Client: The target is a stress-response A/B barrel domain-containing protein from Microbotryomycetes: MVVHHIVLFKLKPELTQEQRDTFLPICQEGLAKVPYGTSDAMGPPIYDAKAAGYEYGLYRQLKDIEEFQAYRACPEHMSLITGIVAERVAEMVSFQIEA

The starting minibinder is: MQENLRRAAAEFIARYADRVNDREFLVAVKTLARGMKAIEASDATSGEIERMLPQTFRDIDREVEAYQRRERALGRPSTNGPASA

Predicted starting complex, target first:
């Protein structure tokens, strides 16, 4: 079954405006290098009032659980999480469903 | 170098990705990032990296446990992660 991978991000409040504005394009560039997953979407919420303070959402499909594990452990993904995510993210929610 | 990092990534995922909540996971990631920067800054050989990585994982465990203790002291629920098996 396909894995639908969802992540929501709150950025650190002390970031400069440039650091806040560049989070999306840098993540998108990094995600494009990851050799697992399809159907990428990343961006801010349409409705701030319903977003519970989350500033960006990420969606990616993996064809099964095995591909999801490969996605998480690959060097390209690890570079994202130890780089820009570790540096700029204050909170996140990671959520996966099979459907 | 690449083999050591690949092994560390697999171990990190196995230890933390499904066994801690997202806040604890973020603590683990930040601690891993710090340890990898220290290894890079030391110009370590492959053998030195093999010795330094266990210390990094001990540091991760310590930081996650410290975070968990602080959350418990504040009356916040402790969880095993969003997708505990």
């Amino acid at each position: 079954m396909v894995v639908h991978h969802i992540v929501l991000f709150k950025l650190k409040p002390e970031l400069t405006q440039e650091q806040r504005d560049t989070f999306l394009p840098i993540c998108q560039e990094g995600l494009a290098k990851v050799p697992y997953g399809t159907s990428d979407a990343m961006g801010p919420p349409i409705y701030d009032a319903k977003a519970a303070g989350y500033e960006y959402g990420l969606y990616r499909q993996l064809k099964d659980i095995e591909e999801f594990q490969a996605y998480r452990a690959c060097p390209e993904h690890m570079s994202l999480i130890t780089g820009i995510v570790a540096e700029r993210v204050a909170e996140m929610v990671s959520f996966q469903i099979e459907a | 170098m690449q083999e050591n990092l690949r092994r560390a990534a697999a171990e990190f995922i196995a230890r933390y990705a499904d066994r801690v909540n997202d806040r604890e996971f973020l603590v683990a990631v930040k601690t891993l990032a710090r340890g990898m920067k220290a290894i890079e800054a030391s110009d370590a050989t492959s053998g030195e990296i093999e010795r330094m990585l266990p210390q990094t994982f001990r540091d991760i465990d310590r930081e996650v446990e410290a975070y968990q203790r602080r959350e418990r002291a504040l009356g916040r629920p402790s969880t095993n992660g969003p997708a505990s098996a």

Consultant: Every structure and change in binding discussed here is a prediction, not a measurement.

Client: The first round pairs R23N with V29M in the binder's second helix. Arg23 forms a salt bridge with target Glu91, and Val29 rests against target Ile81 and Ala86. How does this variant bind compared with the start?

Consultant: It is predicted to bind more weakly, so the start stays. Asn23 loses the salt bridge, while Met29 keeps target Ile81 but trades Ala86 for Met92. Either the lost charge pair or the altered packing could be responsible.

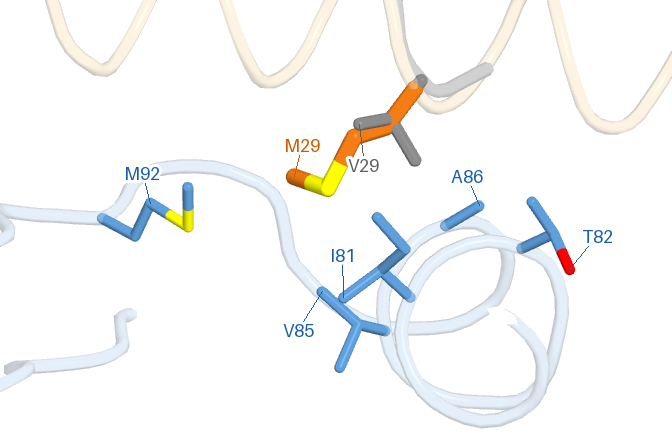
V29M near target Ile81, Ala86 and Met92, with the old side chain gray, the new one orange and target residues blue. In every panel, a dashed line is a polar contact in that particular model; the discussion ignores those that don't recur across predictions.

Client: Binder Asp22, in the same helix, lies along target Met92, Val93 and Ser94, hydrogen bonding to Ser94's backbone. Would D22N hurt the grip?

Consultant: No, predicted binding holds steady, and the start is retained. Asn22 keeps that hydrogen bond and still meets target Met92 and Val93, suggesting the negative charge is dispensable.

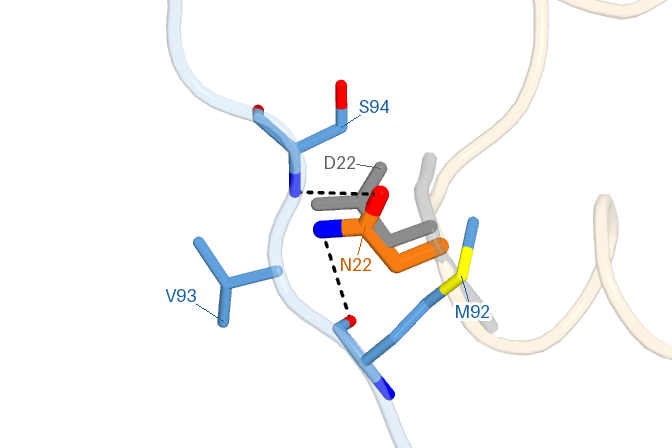
D22N beside target Met92, Val93 and Ser94.

Client: Farther along, binder Lys37 makes a salt bridge with target Glu87. Following K37H, how does binding compare?

Consultant: It is predicted to be comparable, so Lys37 stays. His37 loses the bridge and only grazes target Thr82. That charge pair probably adds little, as is common where water competes for the charges.

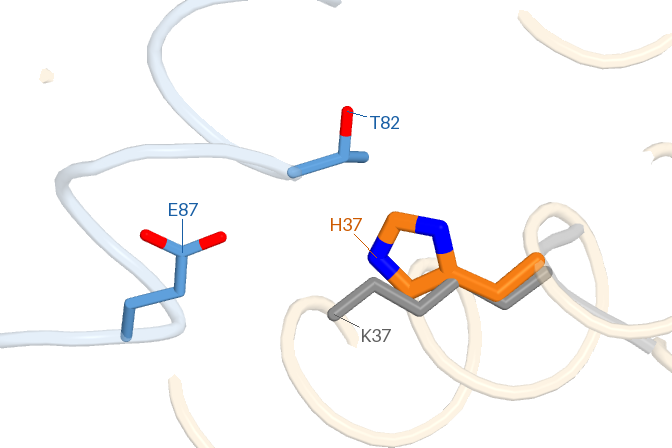
K37H with target Thr82 and Glu87.

Client: Binder Leu26, also in the second helix, sits against target Val89 and Glu91. Should I prioritize L26K?

Consultant: No, drop it; predicted binding falls sharply. The variant cannot be placed reliably on the target, so its contacts are unknown. A likely cause is the cost of burying a charge where leucine offers nonpolar packing.

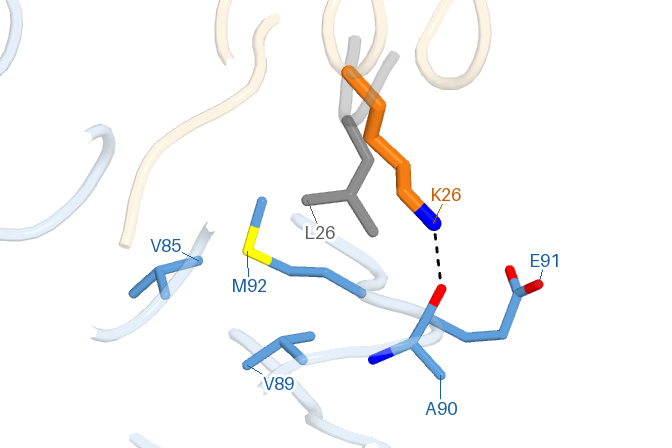
L26K near target Val89, Ala90, Glu91 and Met92.

Client: Next come I13M and K30M. Binder Ile13, in the first helix, contacts target Arg72, Ala73 and Met78. Binder Lys30 touches target Ala86 and hydrogen bonds to Val89's backbone, but lies near the target's similarly charged Lys12. Describe how this variant binds.

Consultant: It is predicted to bind much as the start does, and neither substitution is kept. Met13 loses target Ala73, Met30 sheds both the hydrogen bond and the repulsion, and binder Met36 now reaches target Thr82. Gains and losses may cancel.

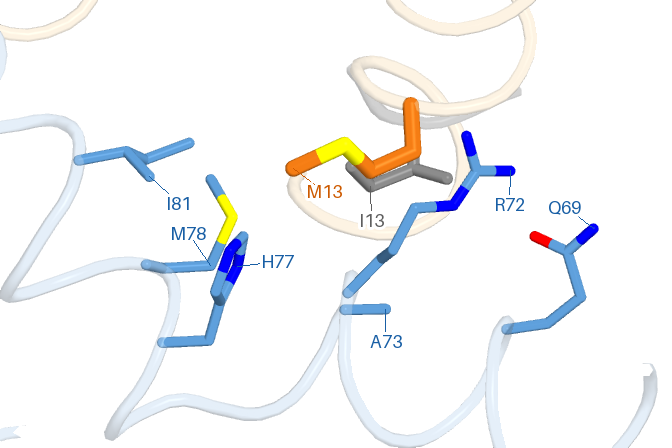
I13M beside target Arg72, Ala73 and Met78.

Client: Ala9, in the binder's first helix, leans on target Met78. Would A9G hurt the grip?

Consultant: No, it is predicted to improve it, making this the best design so far. Gly9 only brushes target Ala73 and Met78. The contacts do not explain the gain, and glycine usually makes a helix less stable.

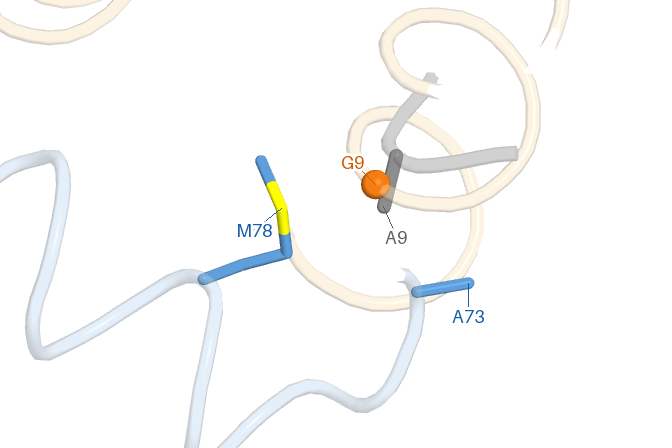
A9G with target Ala73 and Met78.

Client: One turn earlier, binder Leu5 scarcely reaches target Ser79. Following L5F, how does binding compare with the A9G design?

Consultant: Modelled binding is comparable, so Leu5 stays. Phe5 spreads over target Pro75, Met78 and Ser79, but extra contact here apparently earns little.

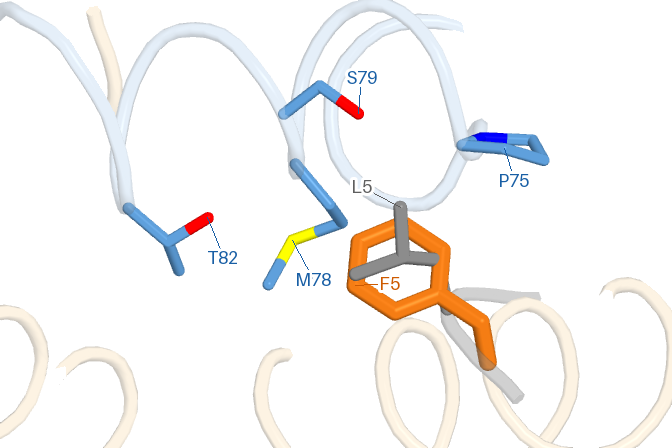
L5F near target Pro75, Met78 and Ser79.

Client: Should I prioritize L5V, which shortens that same lightly engaged leucine?

Consultant: There is no particular reason to; predicted binding is unchanged. Val5 just skims target Pro75. With larger and smaller side chains both neutral, this position seems tolerant.

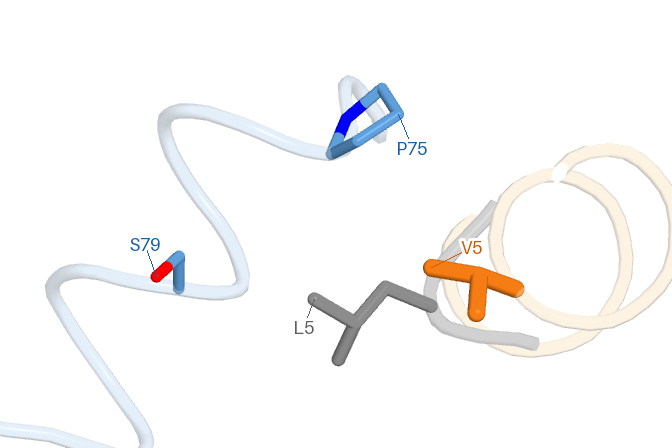
L5V with target Pro75 and Ser79.

Client: This round combines F25I and L32V in the second helix. Binder Phe25 presses against target Ile81 and Met92, and binder Leu32 against target Thr82. How does the variant bind?

Consultant: It is predicted to bind more weakly than the best design so far and is set aside. Ile25 loses target Ile81, while Val32 keeps Thr82. Binder Asp22 and Leu26 gain target Met92, but binder Ile13, Ala33 and Lys37 lose target Met78, Thr82 and Glu87, respectively. The smaller side chains may reseat the binder, though neither can be blamed alone.

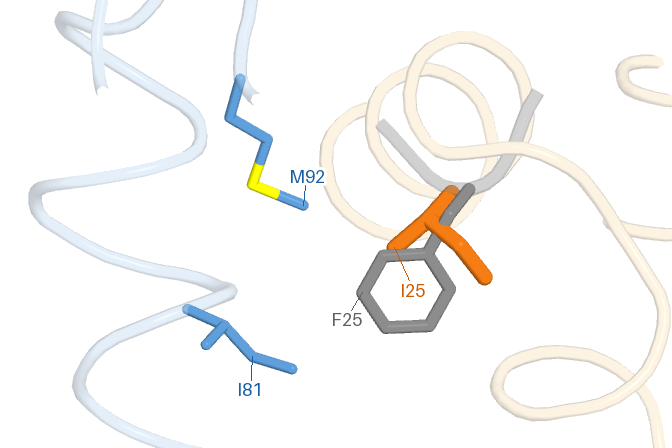
F25I beside target Ile81 and Met92.

Client: Met36, in the binder's second helix, has no steady target contact. Would M36F hurt the grip?

Consultant: No, it is expected to improve it, and M36F joins A9G in the best design so far. Phe36 settles against target Thr82, and binder Leu26 gains target Met92. The rigid ring probably covers the threonine more consistently than flexible methionine does.

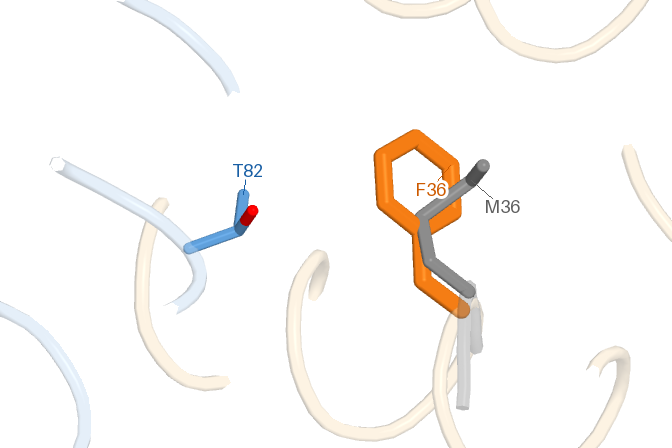
M36F with target Thr82.

Client: Binder Ala17, in a loop, grazes target Arg72. Binder Lys30 still sits by target Lys12 and Ala86, bonded to Val89's backbone. Following A17G and K30H, how does binding compare?

Consultant: It is predicted to be worse, so both are dropped. Gly17's backbone hydrogen bonds to target Arg72, and His30 bonds to the backbone of target Ala86 instead of Val89. Binder Asp22 gains target Met92, but binder Leu26 loses target Val89 and Ala90. That lost packing may outweigh the new bonds, whichever substitution causes it.

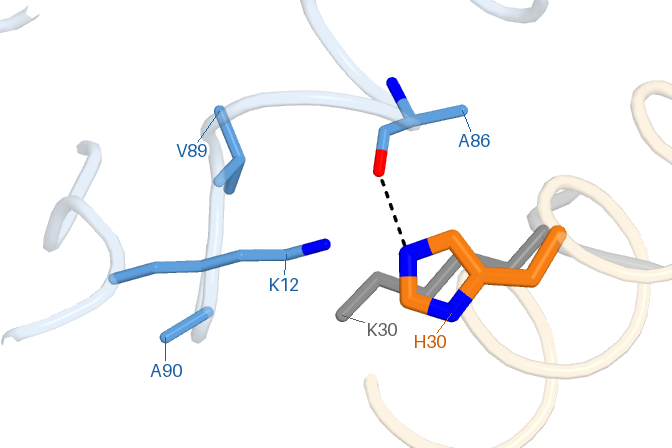
K30H near target Lys12, Ala86 and Val89.

Client: Ala33, in the binder's second helix, nestles against target Thr82. Should I prioritize A33I?

Consultant: No, deprioritize it; predicted binding falls steeply. Ile33 still meets target Thr82, but binder Leu26 loses target Val89 and Ala90. Added contacts at binder Asp22, Arg23 and Phe25, and less repulsion at Lys30, do not compensate. The branched side chain likely wedges the helix out of position.

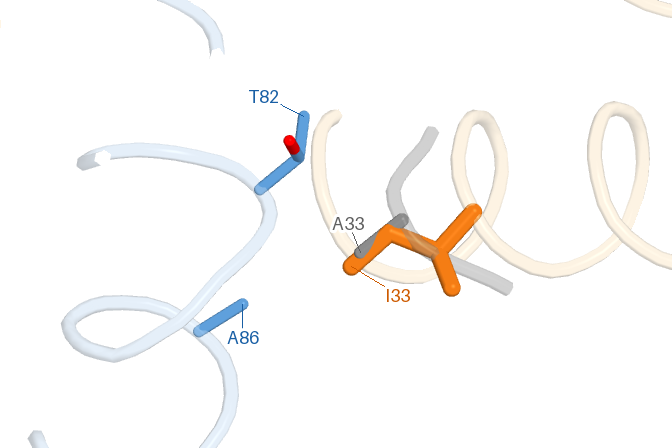
A33I beside target Thr82 and Ala86.

Client: Binder Phe36 now covers target Thr82. Describe how the F36I variant binds.

Consultant: It is computed to bind more weakly, so Phe36 stays. Ile36 hardly reaches the threonine, suggesting this position needs reach as well as nonpolar character.

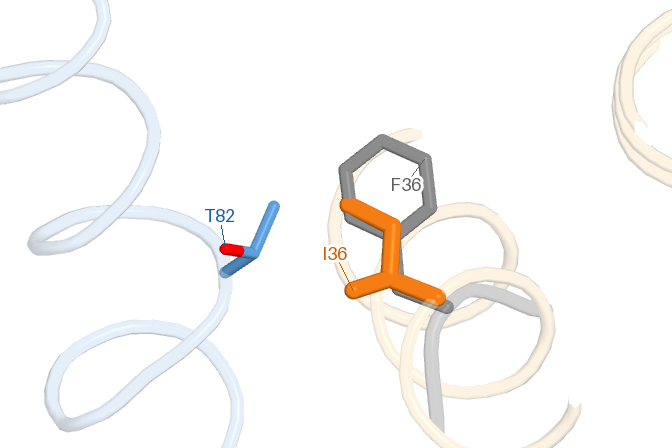
F36I with target Thr82.

Client: Returning to binder Ala33 against target Thr82, would A33Y hurt the grip?

Consultant: Yes, it is predicted to weaken binding greatly, and alanine stays. Tyr33 contacts target Thr82, Ala86 and Glu87, even hydrogen bonding to Glu87, while binder Leu26 loses target Ala90. As with isoleucine, bulk probably prevents close seating, despite the extra contacts.

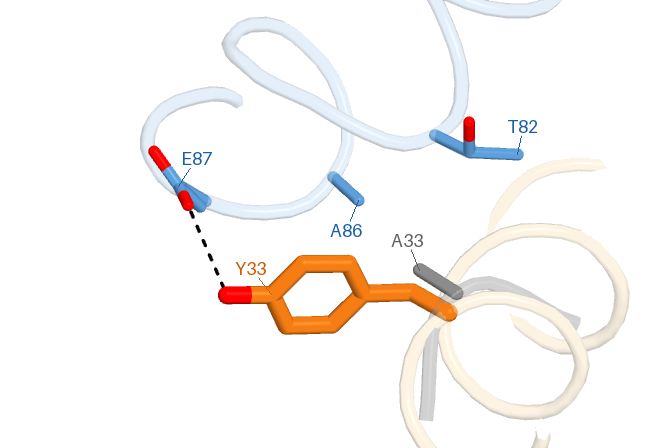
A33Y near target Thr82, Ala86 and Glu87.

Client: Binder Gly9 only brushes target Met78. Following G9W, how does binding compare?

Consultant: It is predicted to be comparable, so Gly9 remains. Trp9 hydrogen bonds to target Arg72's backbone and lies against Ala73, Met78 and Ile81. Meanwhile, binder Arg6 loses target Pro75 and binder Ile13 loses target Met78, perhaps an even trade. Small size alone therefore cannot explain glycine's advantage over alanine.

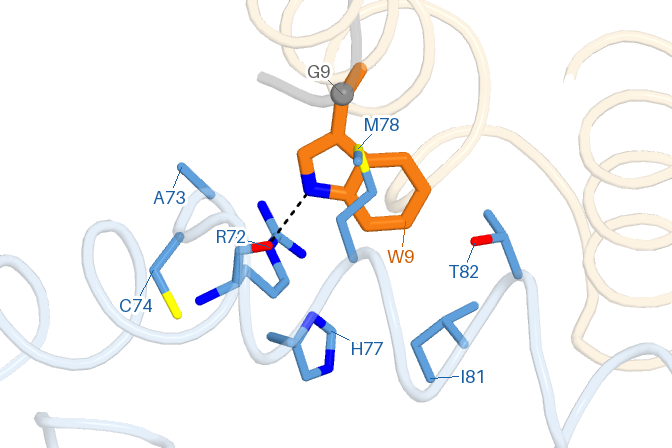
G9W among target Arg72, Ala73, Met78 and Ile81.

Client: Should I prioritize G9S with L26M? Binder Gly9 skims target Met78, and binder Leu26 spans target Val89, Ala90, Glu91 and Met92.

Consultant: No, leave the pair out; predicted binding falls. Ser9 rests on target Met78, while Met26 gains target Val85 but loses Ala90 and Glu91. Leucine's branched shape may suit that strand better, though the serine could also contribute.

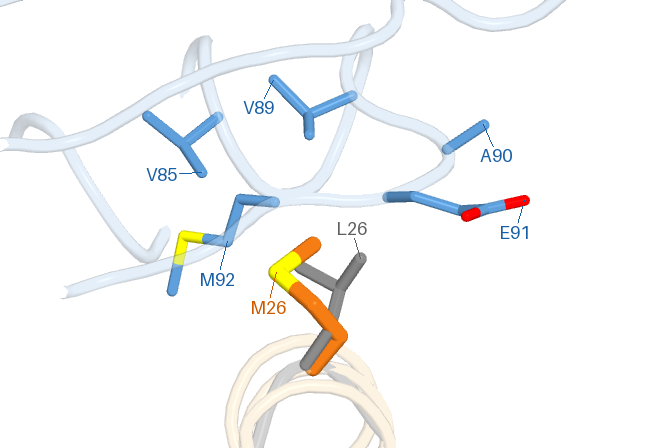
L26M near target Val85, Val89, Ala90, Glu91 and Met92.

Client: Arg6, in the binder's first helix, touches target Pro75, while Pro54, in its third, has no steady target contact. How does a variant with R6D and P54A bind?

Consultant: It is predicted to bind more tightly, and both are kept. Asp6 still touches target Pro75, binder Phe25 gains target Ile81, and binder Leu26 loses target Met92. These contacts do not clearly explain the gain. Replacing proline may steady the third helix, but neither substitution is isolated.

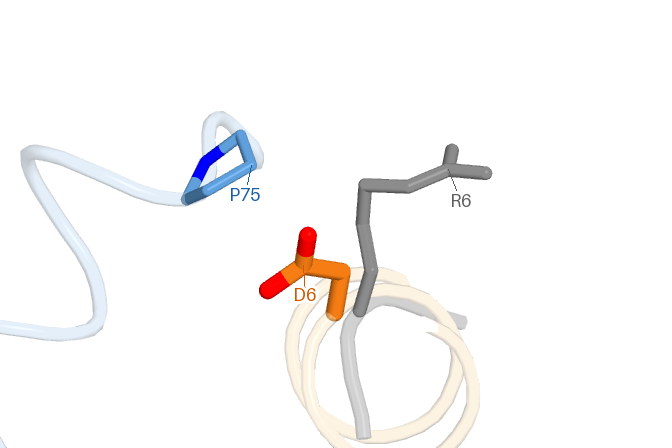
R6D beside target Pro75.

Client: Which design is best overall?

Consultant: The one carrying R6D, A9G, M36F and P54A, predicted to bind far better than the start: MQENLDRAGAEFIARYADRVNDREFLVAVKTLARGFKAIEASDATSGEIERMLAQTFRDIDREVEAYQRRERALGRPSTNGPASA

Its interface is modelled with confidence and includes the binder's tail, where Ser84 hydrogen bonds to target His5 and Ser94, and Ala85's backbone to target His5, Tyr71 and His77.

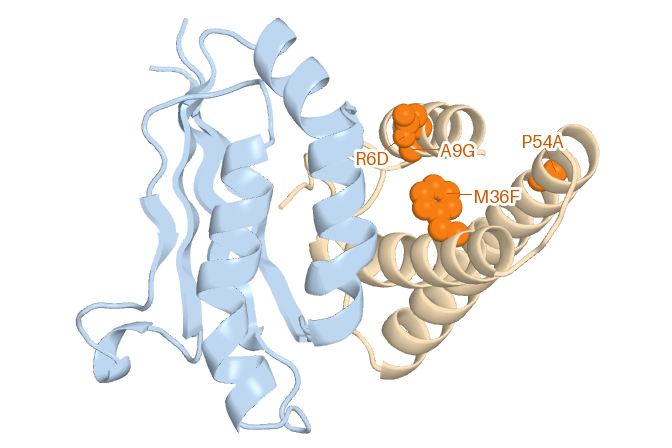
The final complex, with the target pale blue, the binder pale orange and side chains that differ from the start as orange spheres.

Client: What does this target want from a binder?

Consultant: The predictions favor a closely fitted, largely nonpolar face on the binder's second helix. Leu26 lies along target Val89 to Glu91, Phe25 and Val29 meet target Ile81, and Leu32, a small Ala33 and an aromatic Phe36 surround target Thr82. Binder Phe12 and Ile13 cover target Met78, and binder Asp18 pairs with target Arg72, although Phe12 and Asp18 are never varied.

Binder positions 5 and 37 look tolerant, position 22 accepts aspartate or asparagine, and position 9 accepts glycine or tryptophan. The predictions argue most strongly against lysine at 26 and bulk at 33, and also against a shorter side chain at 36. They favor preserving the fit around Leu26 over simply adding contacts.